# Designing a minibinder for a Stentor DUF1279 protein

The target is the DUF1279 domain-containing protein from *Stentor coeruleus*.

Target sequence: MASLFENWKKHLEEIGIDKNQIIKGTFVFTGIASLYVTSLWGLCYVLSPTRYLVNTIKWNYLTKAYENGMMKAKEAKFLQKMPEQYRGRLTLSFGEMLALKVVLAPVGLPFKVWLTVKIMQVTNQR

Starting binder: SVDEAEELYAYGNEDAFFVYLLIEIVRDDIEADPDDEEDYEILETLEEIYDFLVDLYNFVFDN

In silico complex, binder last:
């Protein structure tokens, strides 16, 4: 049985990562990942989708991710420094974002990698 | 290690997991061609990025 790591490594080798571009690609990936997290956090702030899904879809993995994300959000010191009027909502939404990030990783990571590759192709093709 | 990288993925730090994948690809290339000095510099940079992502995640969540 191939591990998650080995499957991903084989996939990346099939794509054909150019060593001369790997540093630039890593910075592009990190930027995309930052936008992904920020967008996901914003979504959770506006809609609270994770709480709705936990109550609607009785999926133990999602419920466990939700509980773990909420626990971590309450421990995050940077959130404790936020203005009091927003702190509660920011903490709840951050926990929901963490839960979704974990649950969506099998799709989110391929998406971020795919987008990185496309950006690298555009910026290098000229 | 691979076990640590898979834990990062499960724990919500799939971005660090991805950088570790790149590190291992570069390490394999070094084993195949140890005389390529650029690979060692690439590896060092990737390891710094990986450590940053792991440390950032730990700083945000670790009390």
């Amino acid at each position: 049985m191939a591990s998650l790591f080995e499957n991903w490594k084989k996939h990346l080798e099939e794509i054909g990562i150019d060593k001369n571009q790997i540093i630039k690609g890593t910075f592009v990936f990190t930027g995309i990942a930052s936008l992904y997290v920020t967008s996901l956090w914003g979504l959770c702030y506006v809609l609270s989708p994770t709480r709705y899904l936990v109550n609607t879809i009785k999926w133990n993995y999602l419920t466990k991710a939700y509980e773990n994300g909420m626990m971590k959000a309450k421990e995050a010191k940077f959130l404790q420094k936020m203005p009091e009027q927003y702190r509660g909502r920011l903490t709840l939404s951050f926990g929901e974002m963490l839960a979704l990030k974990v649950v969506l990783a099998p799709v989110g990571l391929p998406f971020k990698v795919w987008l990185t590759v496309k950006i690298m192709q555009v910026t290098n093709q000229r | 290690s691979v076990d640590e990288a898979e834990e990062l993925y499960a724990y919500g730090n799939e971005d660090a997991f991805f950088v570790y994948l790149l590190i291992e690809i570069v390490r394999d290339d070094i084993e195949a061609d140890p005389d390529d000095e650029e690979d060692y510099e690439i590896l060092e940079t990737l390891e710094e990025i990986y450590d940053f992502l792991v440390d950032l995640y730990n700083f945000v969540f670790d009390n």

All structures and binding effects here are model predictions, so experiments might show something different.

## Helices 1 and 2 on the target surface

Against the target, Y20F makes for an essentially unchanged binder in the prediction. On binder helix 2, either ring rests against target F5, which suggests that the tyrosine hydroxyl adds little. The starting design remains the parent, the best design so far, from which the next mutant is made.

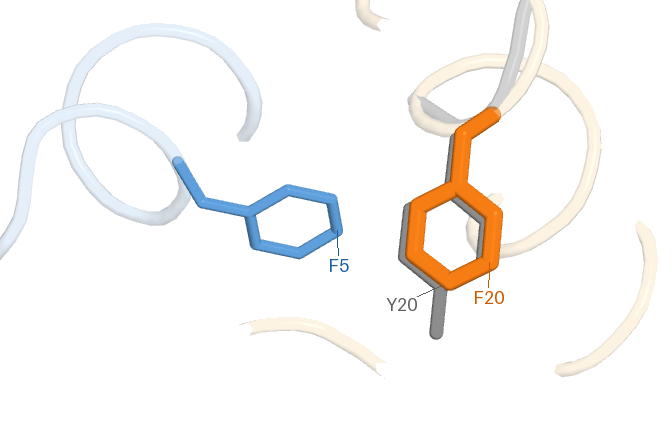
Y20F beside target F5, with the old side chain gray, the new one orange and target residues blue. Dashes in these pictures mark polar contacts in a single prediction; a bond that most other predictions lack is treated as absent in the text.

Y9E with T45S: a worse predicted binder. In the parent, Y9 on helix 1 lies against target L4, A105 and L109 and hydrogen-bonds to the A105 backbone, while T45 on helix 3 touches target I23. The mutant cannot be placed reliably and is dropped. Glutamate probably suits that nonpolar patch poorly, but either replacement could be responsible.

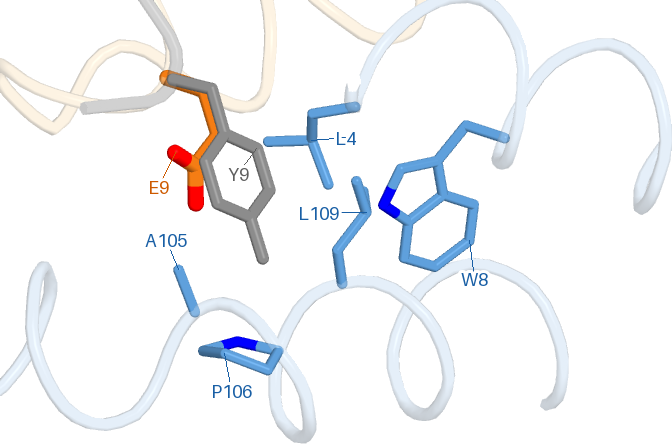
Y9E among target L4, W8, A105, P106 and L109.

Relative to the parent, D15S with I25V is predicted to strongly disfavor complex formation. On binder helix 2, D15 touches target F29 and forms salt bridges with target K101 and K112, while I25 meets target K9 and L12. Serine removes a charge and valine shortens a nonpolar side chain. Either might explain why no dependable pose emerges, and the parent stays.

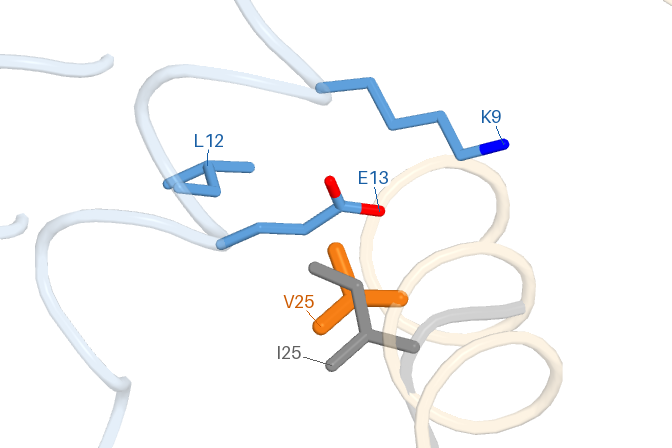
I25V beside target K9, L12 and E13.

Against the target, Y9M makes for a worse predicted binder. Methionine still reaches target L4, A105 and L109 but loses the backbone hydrogen bond. Some helix 2 contacts go too, including the salt bridge from binder D15 to target K101. Nonpolar contact alone seems insufficient here, and tyrosine is retained.

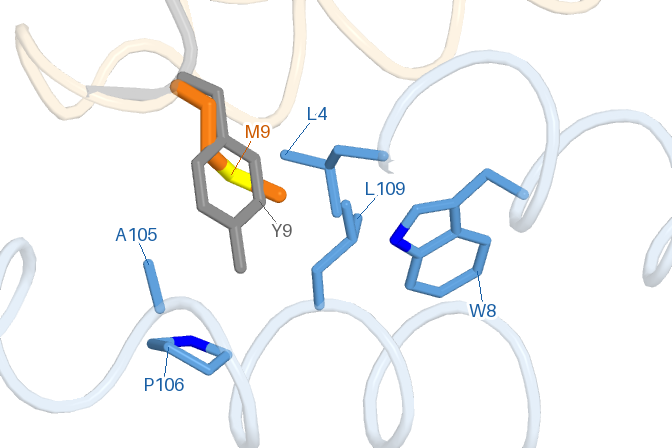
Y9M among target L4, W8, A105, P106 and L109.

## Toward the ends of the helices

F61M: no appreciable change in predicted binding. Near the end of binder helix 3, phenylalanine contacts target K72, F94 and L98. Methionine gives up F94, keeps the other two and adds a backbone hydrogen bond to K72. The ring appears dispensable, but the exchange offers no advantage and is not kept.

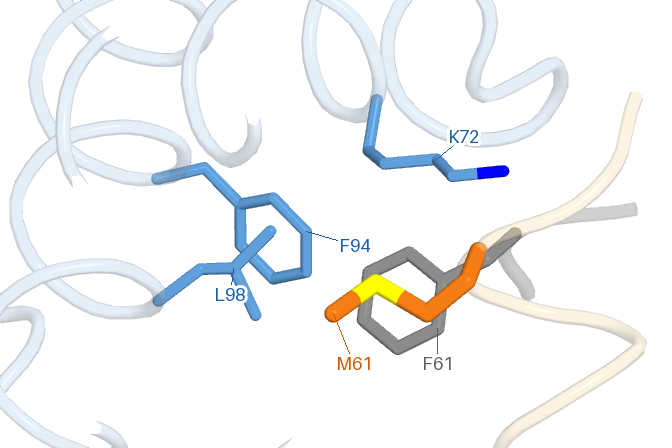
F61M beside target K72, F94 and L98.

Relative to the parent, D29E seems to leave modelled complex formation unaffected. The aspartate on binder helix 2 rests against target K19, whereas the longer glutamate only grazes it. That contact probably contributes little, and the parent stands.

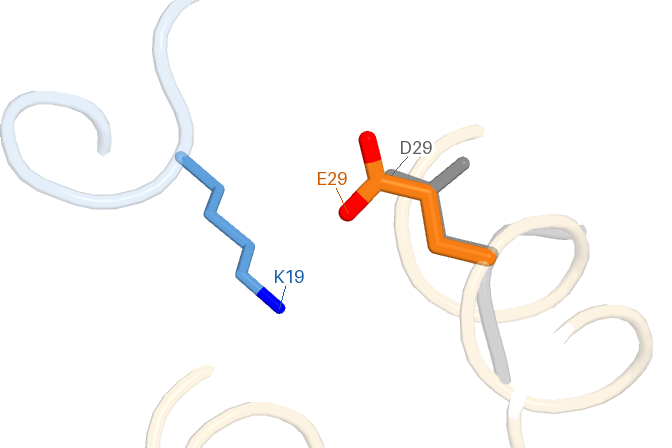
D29E next to target K19.

Against the target, V2G makes for a better predicted binder. Valine at the start of binder helix 1 leans on target F5, which glycine scarcely reaches. Binder A5, E6 and I42 gain packing against target F5, L4 and I23, respectively. Removing the side chain may let the helix settle more comfortably. This mutant becomes the parent.

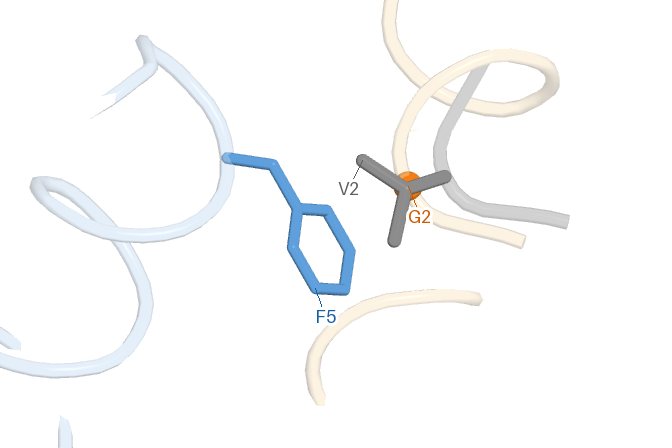
V2G next to target F5.

D62K: no real change in predicted binding. Neither side chain at this helix 3 position keeps a lasting contact with the target, which may explain why even a charge reversal is tolerated. The parent keeps D62.

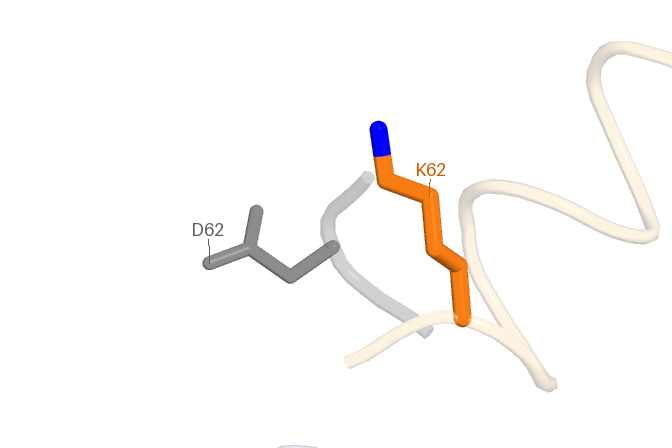
D62K with the old binder laid onto the new pose and no target residue near enough to draw.

## The binding face of helix 2

Relative to the parent, E14K with F18W is predicted to strongly disfavor complex formation. Binder E14 forms salt bridges with target K101 and K112 and lies against A105 and L109. Binder F18 fits among target L12, F29, L109 and V113. The mutant has no reliable pose and is discarded. Repulsion between lysines and crowding by tryptophan are both plausible, but this pair cannot separate them.

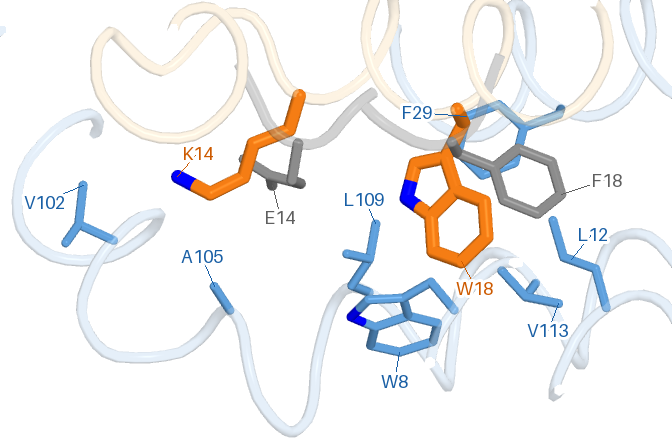
F18W and E14K with target residues including W8, L12, F29, L109 and V113.

Against the target, E14L with Y20W makes for a far worse predicted binder. Leucine cannot form the salt bridges of binder E14, and tryptophan enlarges the ring that met target F5. The bound arrangement is too uncertain to show new contacts, and neither replacement is kept.

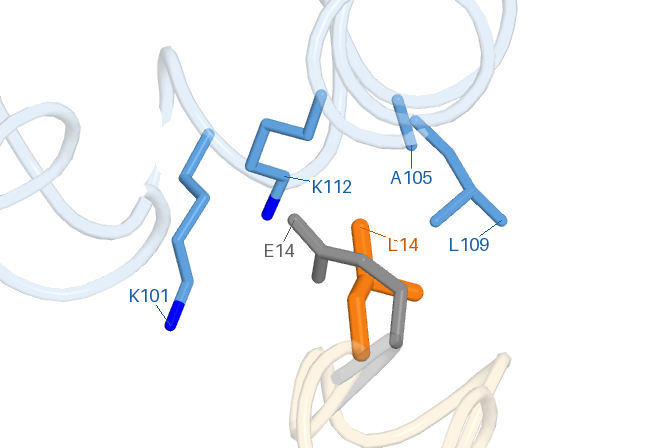
E14L, from the double mutant, beside target K101, A105, L109 and K112.

E14L alone: a far worse predicted binder. Again there is no trustworthy pose, so this replacement is damaging even without Y20W. Leucine could in principle suit target A105 and L109, but it offers no charge to target K101 and K112. The carboxylate is therefore probably what matters, and binder E14 stays.

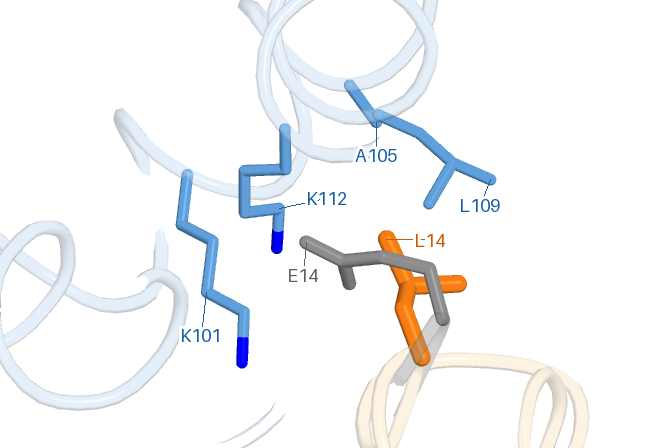
E14L alone beside target K101, A105, L109 and K112.

Relative to the parent, L21V seems to favor complex formation in the model. Both side chains sit on binder helix 2 against target F5, W8, K9 and L12, while binder A5 loses its contact with target F5. These contacts do not explain the gain. The parent now carries V2G and L21V.

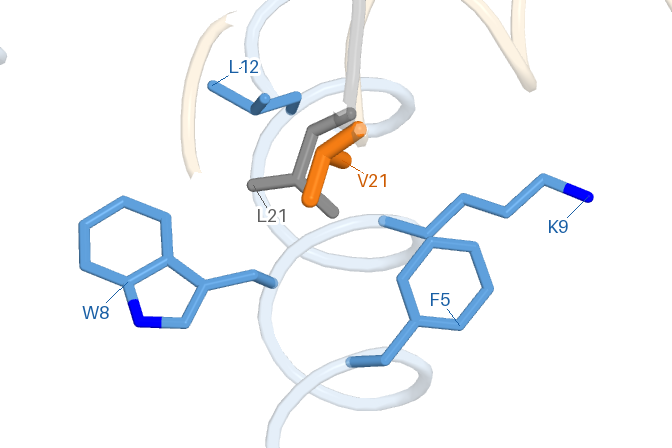
L21V among target F5, W8, K9 and L12.

Against the target, F17Y with D39A makes for a far worse predicted binder. Binder F17 nestles among target L4, F5, W8 and L109, and D39 on binder helix 3 forms a salt bridge with target K19. The mutant cannot be positioned with confidence and is set aside. A hydroxyl in nonpolar surroundings, the missing charge, or both could be the cause.

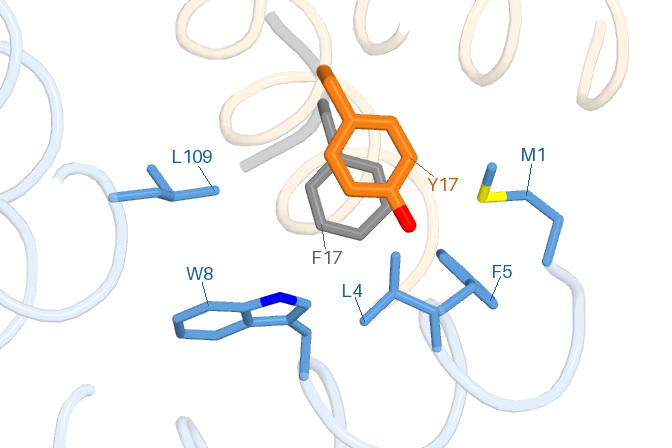
F17Y among target M1, L4, F5, W8 and L109.

F17I: a far worse predicted binder. Isoleucine holds none of the ring's contacts steadily, and binder E6 loses its hydrogen bonds to target S3 and the L4 backbone. New contacts elsewhere do not compensate. The site seems to need phenylalanine's reach and flat shape as well as its hydrophobicity, and the parent is retained.

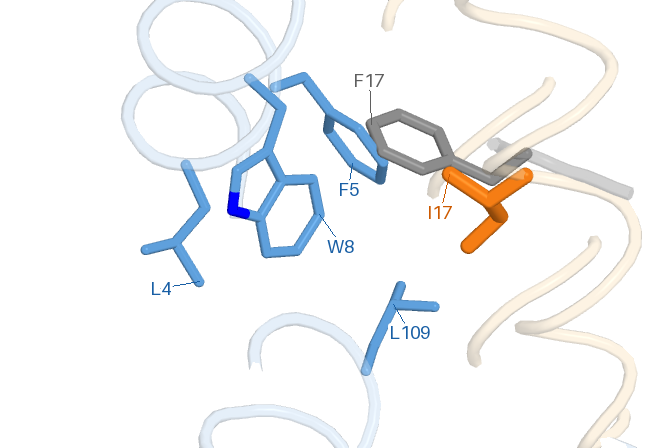
F17I among target L4, F5, W8 and L109.

## Around target K72 and back along helix 2

Relative to the parent, Y11I with D62N is predicted to favor complex formation. On binder helix 1, Y11 only brushes target K72 and V102, and isoleucine is similarly loose against target L98 and V102. On helix 3, asparagine hydrogen-bonds to target K72, where aspartate had no stable partner. That bond may help, though neither replacement is tested alone. Both join the parent.

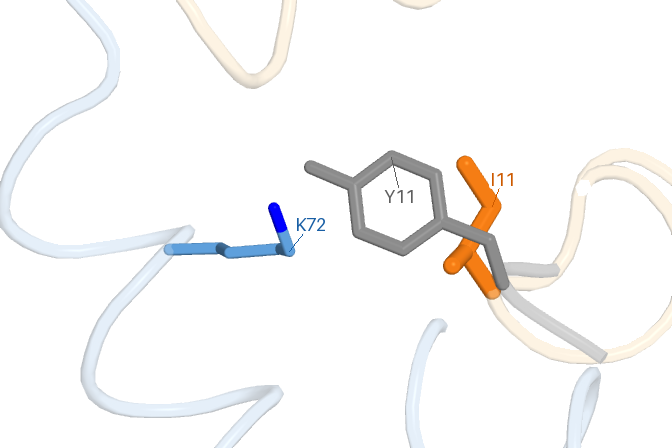
Y11I near target K72.

Against the target, E14K with E38V makes for a far worse predicted binder. E38 on binder helix 3 hardly reaches target N20, whereas binder E14 pairs with target K101 and K112. No convincing pose is found. Given the E14L result, the charge reversal is the likelier cause, and the parent stays.

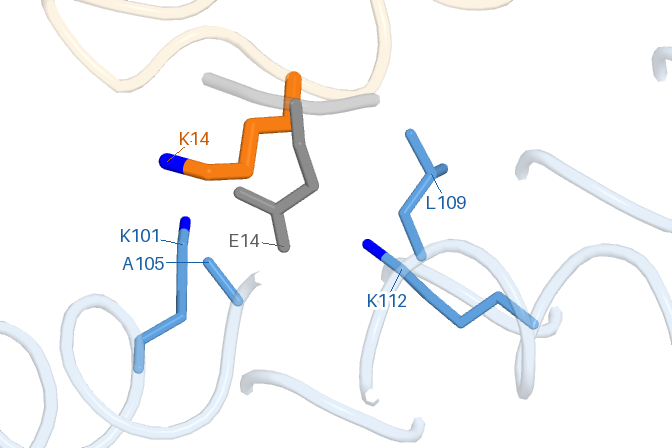
E14K beside target K101, A105, L109 and K112.

F17Y with V60I: a far worse predicted binder. Tyrosine still meets target F5, W8 and L109, but trades packing against target L4 for a hydrogen bond to its backbone. On helix 3, isoleucine keeps valine's contacts with target F78 and F94. Binder D15 also loses its salt bridge to target K101. Both F17Y mutants fare badly, which casts suspicion on the hydroxyl without isolating it. Neither replacement is kept.

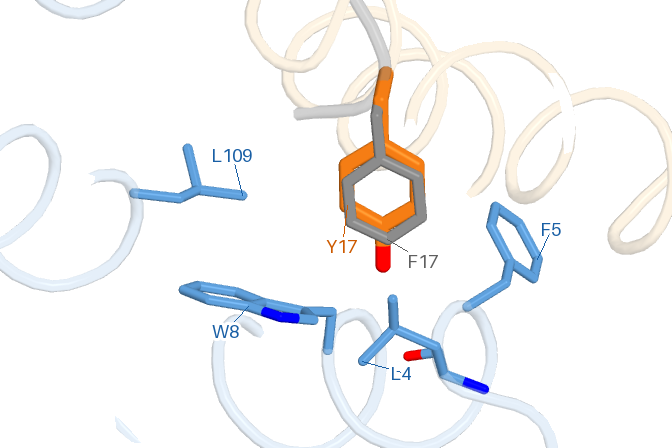
F17Y among target L4, F5, W8 and L109.

Relative to the parent, L22F is predicted to strongly disfavor complex formation. Leucine on binder helix 2 touches target I22, whereas phenylalanine meets target L12 and I17 instead. Neighboring residues gain contacts, but the salt bridge from binder D15 to target K101 breaks. The larger ring may shift how the helix sits, and leucine stays.

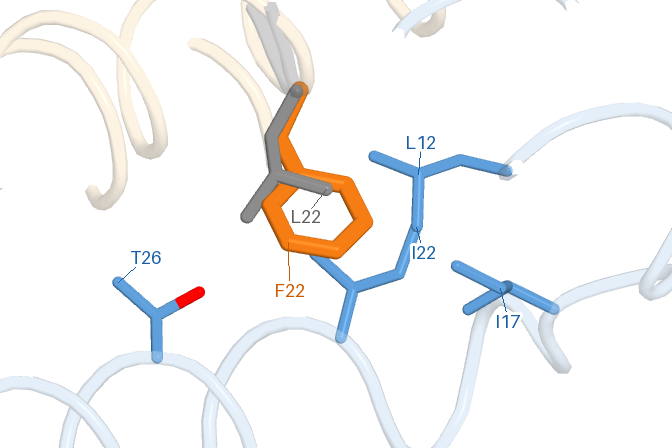
L22F among target L12, I17, I22 and T26.

## The whole interface

The best design carries V2G, Y11I, L21V and D62N. It is predicted to bind far better than the starting design, with a confidently modelled interface.

Final binder: SGDEAEELYAIGNEDAFFVYVLIEIVRDDIEADPDDEEDYEILETLEEIYDFLVDLYNFVFNN

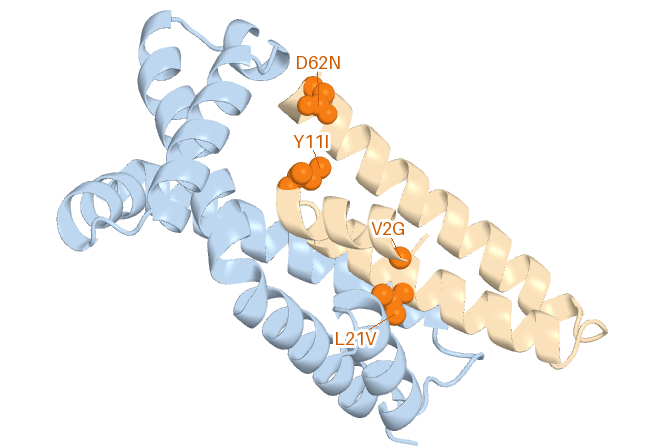
The final complex, with the target pale blue, the binder pale orange and side chains that differ from the start as orange spheres.

The predictions favor a helix 2 that combines negative charge with closely fitted nonpolar side chains. Binder E14 and D15 pair with target K101 and K112, with the firmest evidence for E14. Binder F17 and F18 cover the hydrophobic surface around target W8, L12 and L109, although F18, like D15, is only changed alongside another residue. Valine is preferred to leucine at binder position 21, and leucine to phenylalanine at 22.

On helix 1, the predictions favor glycine at position 2 and tyrosine at 9, where it supplies both packing and a hydrogen bond. Binder I11 and N62 are favored as a pair, while positions 20, 29 and 61 tolerate the conservative replacements tried alone.

The changes to avoid are removing or reversing the charge at binder position 14, replacing F17 or Y9, and putting a bulky ring at 22. Extra contacts are no guarantee of better predicted binding, especially when the salt bridge from binder D15 to target K101 is lost along the way.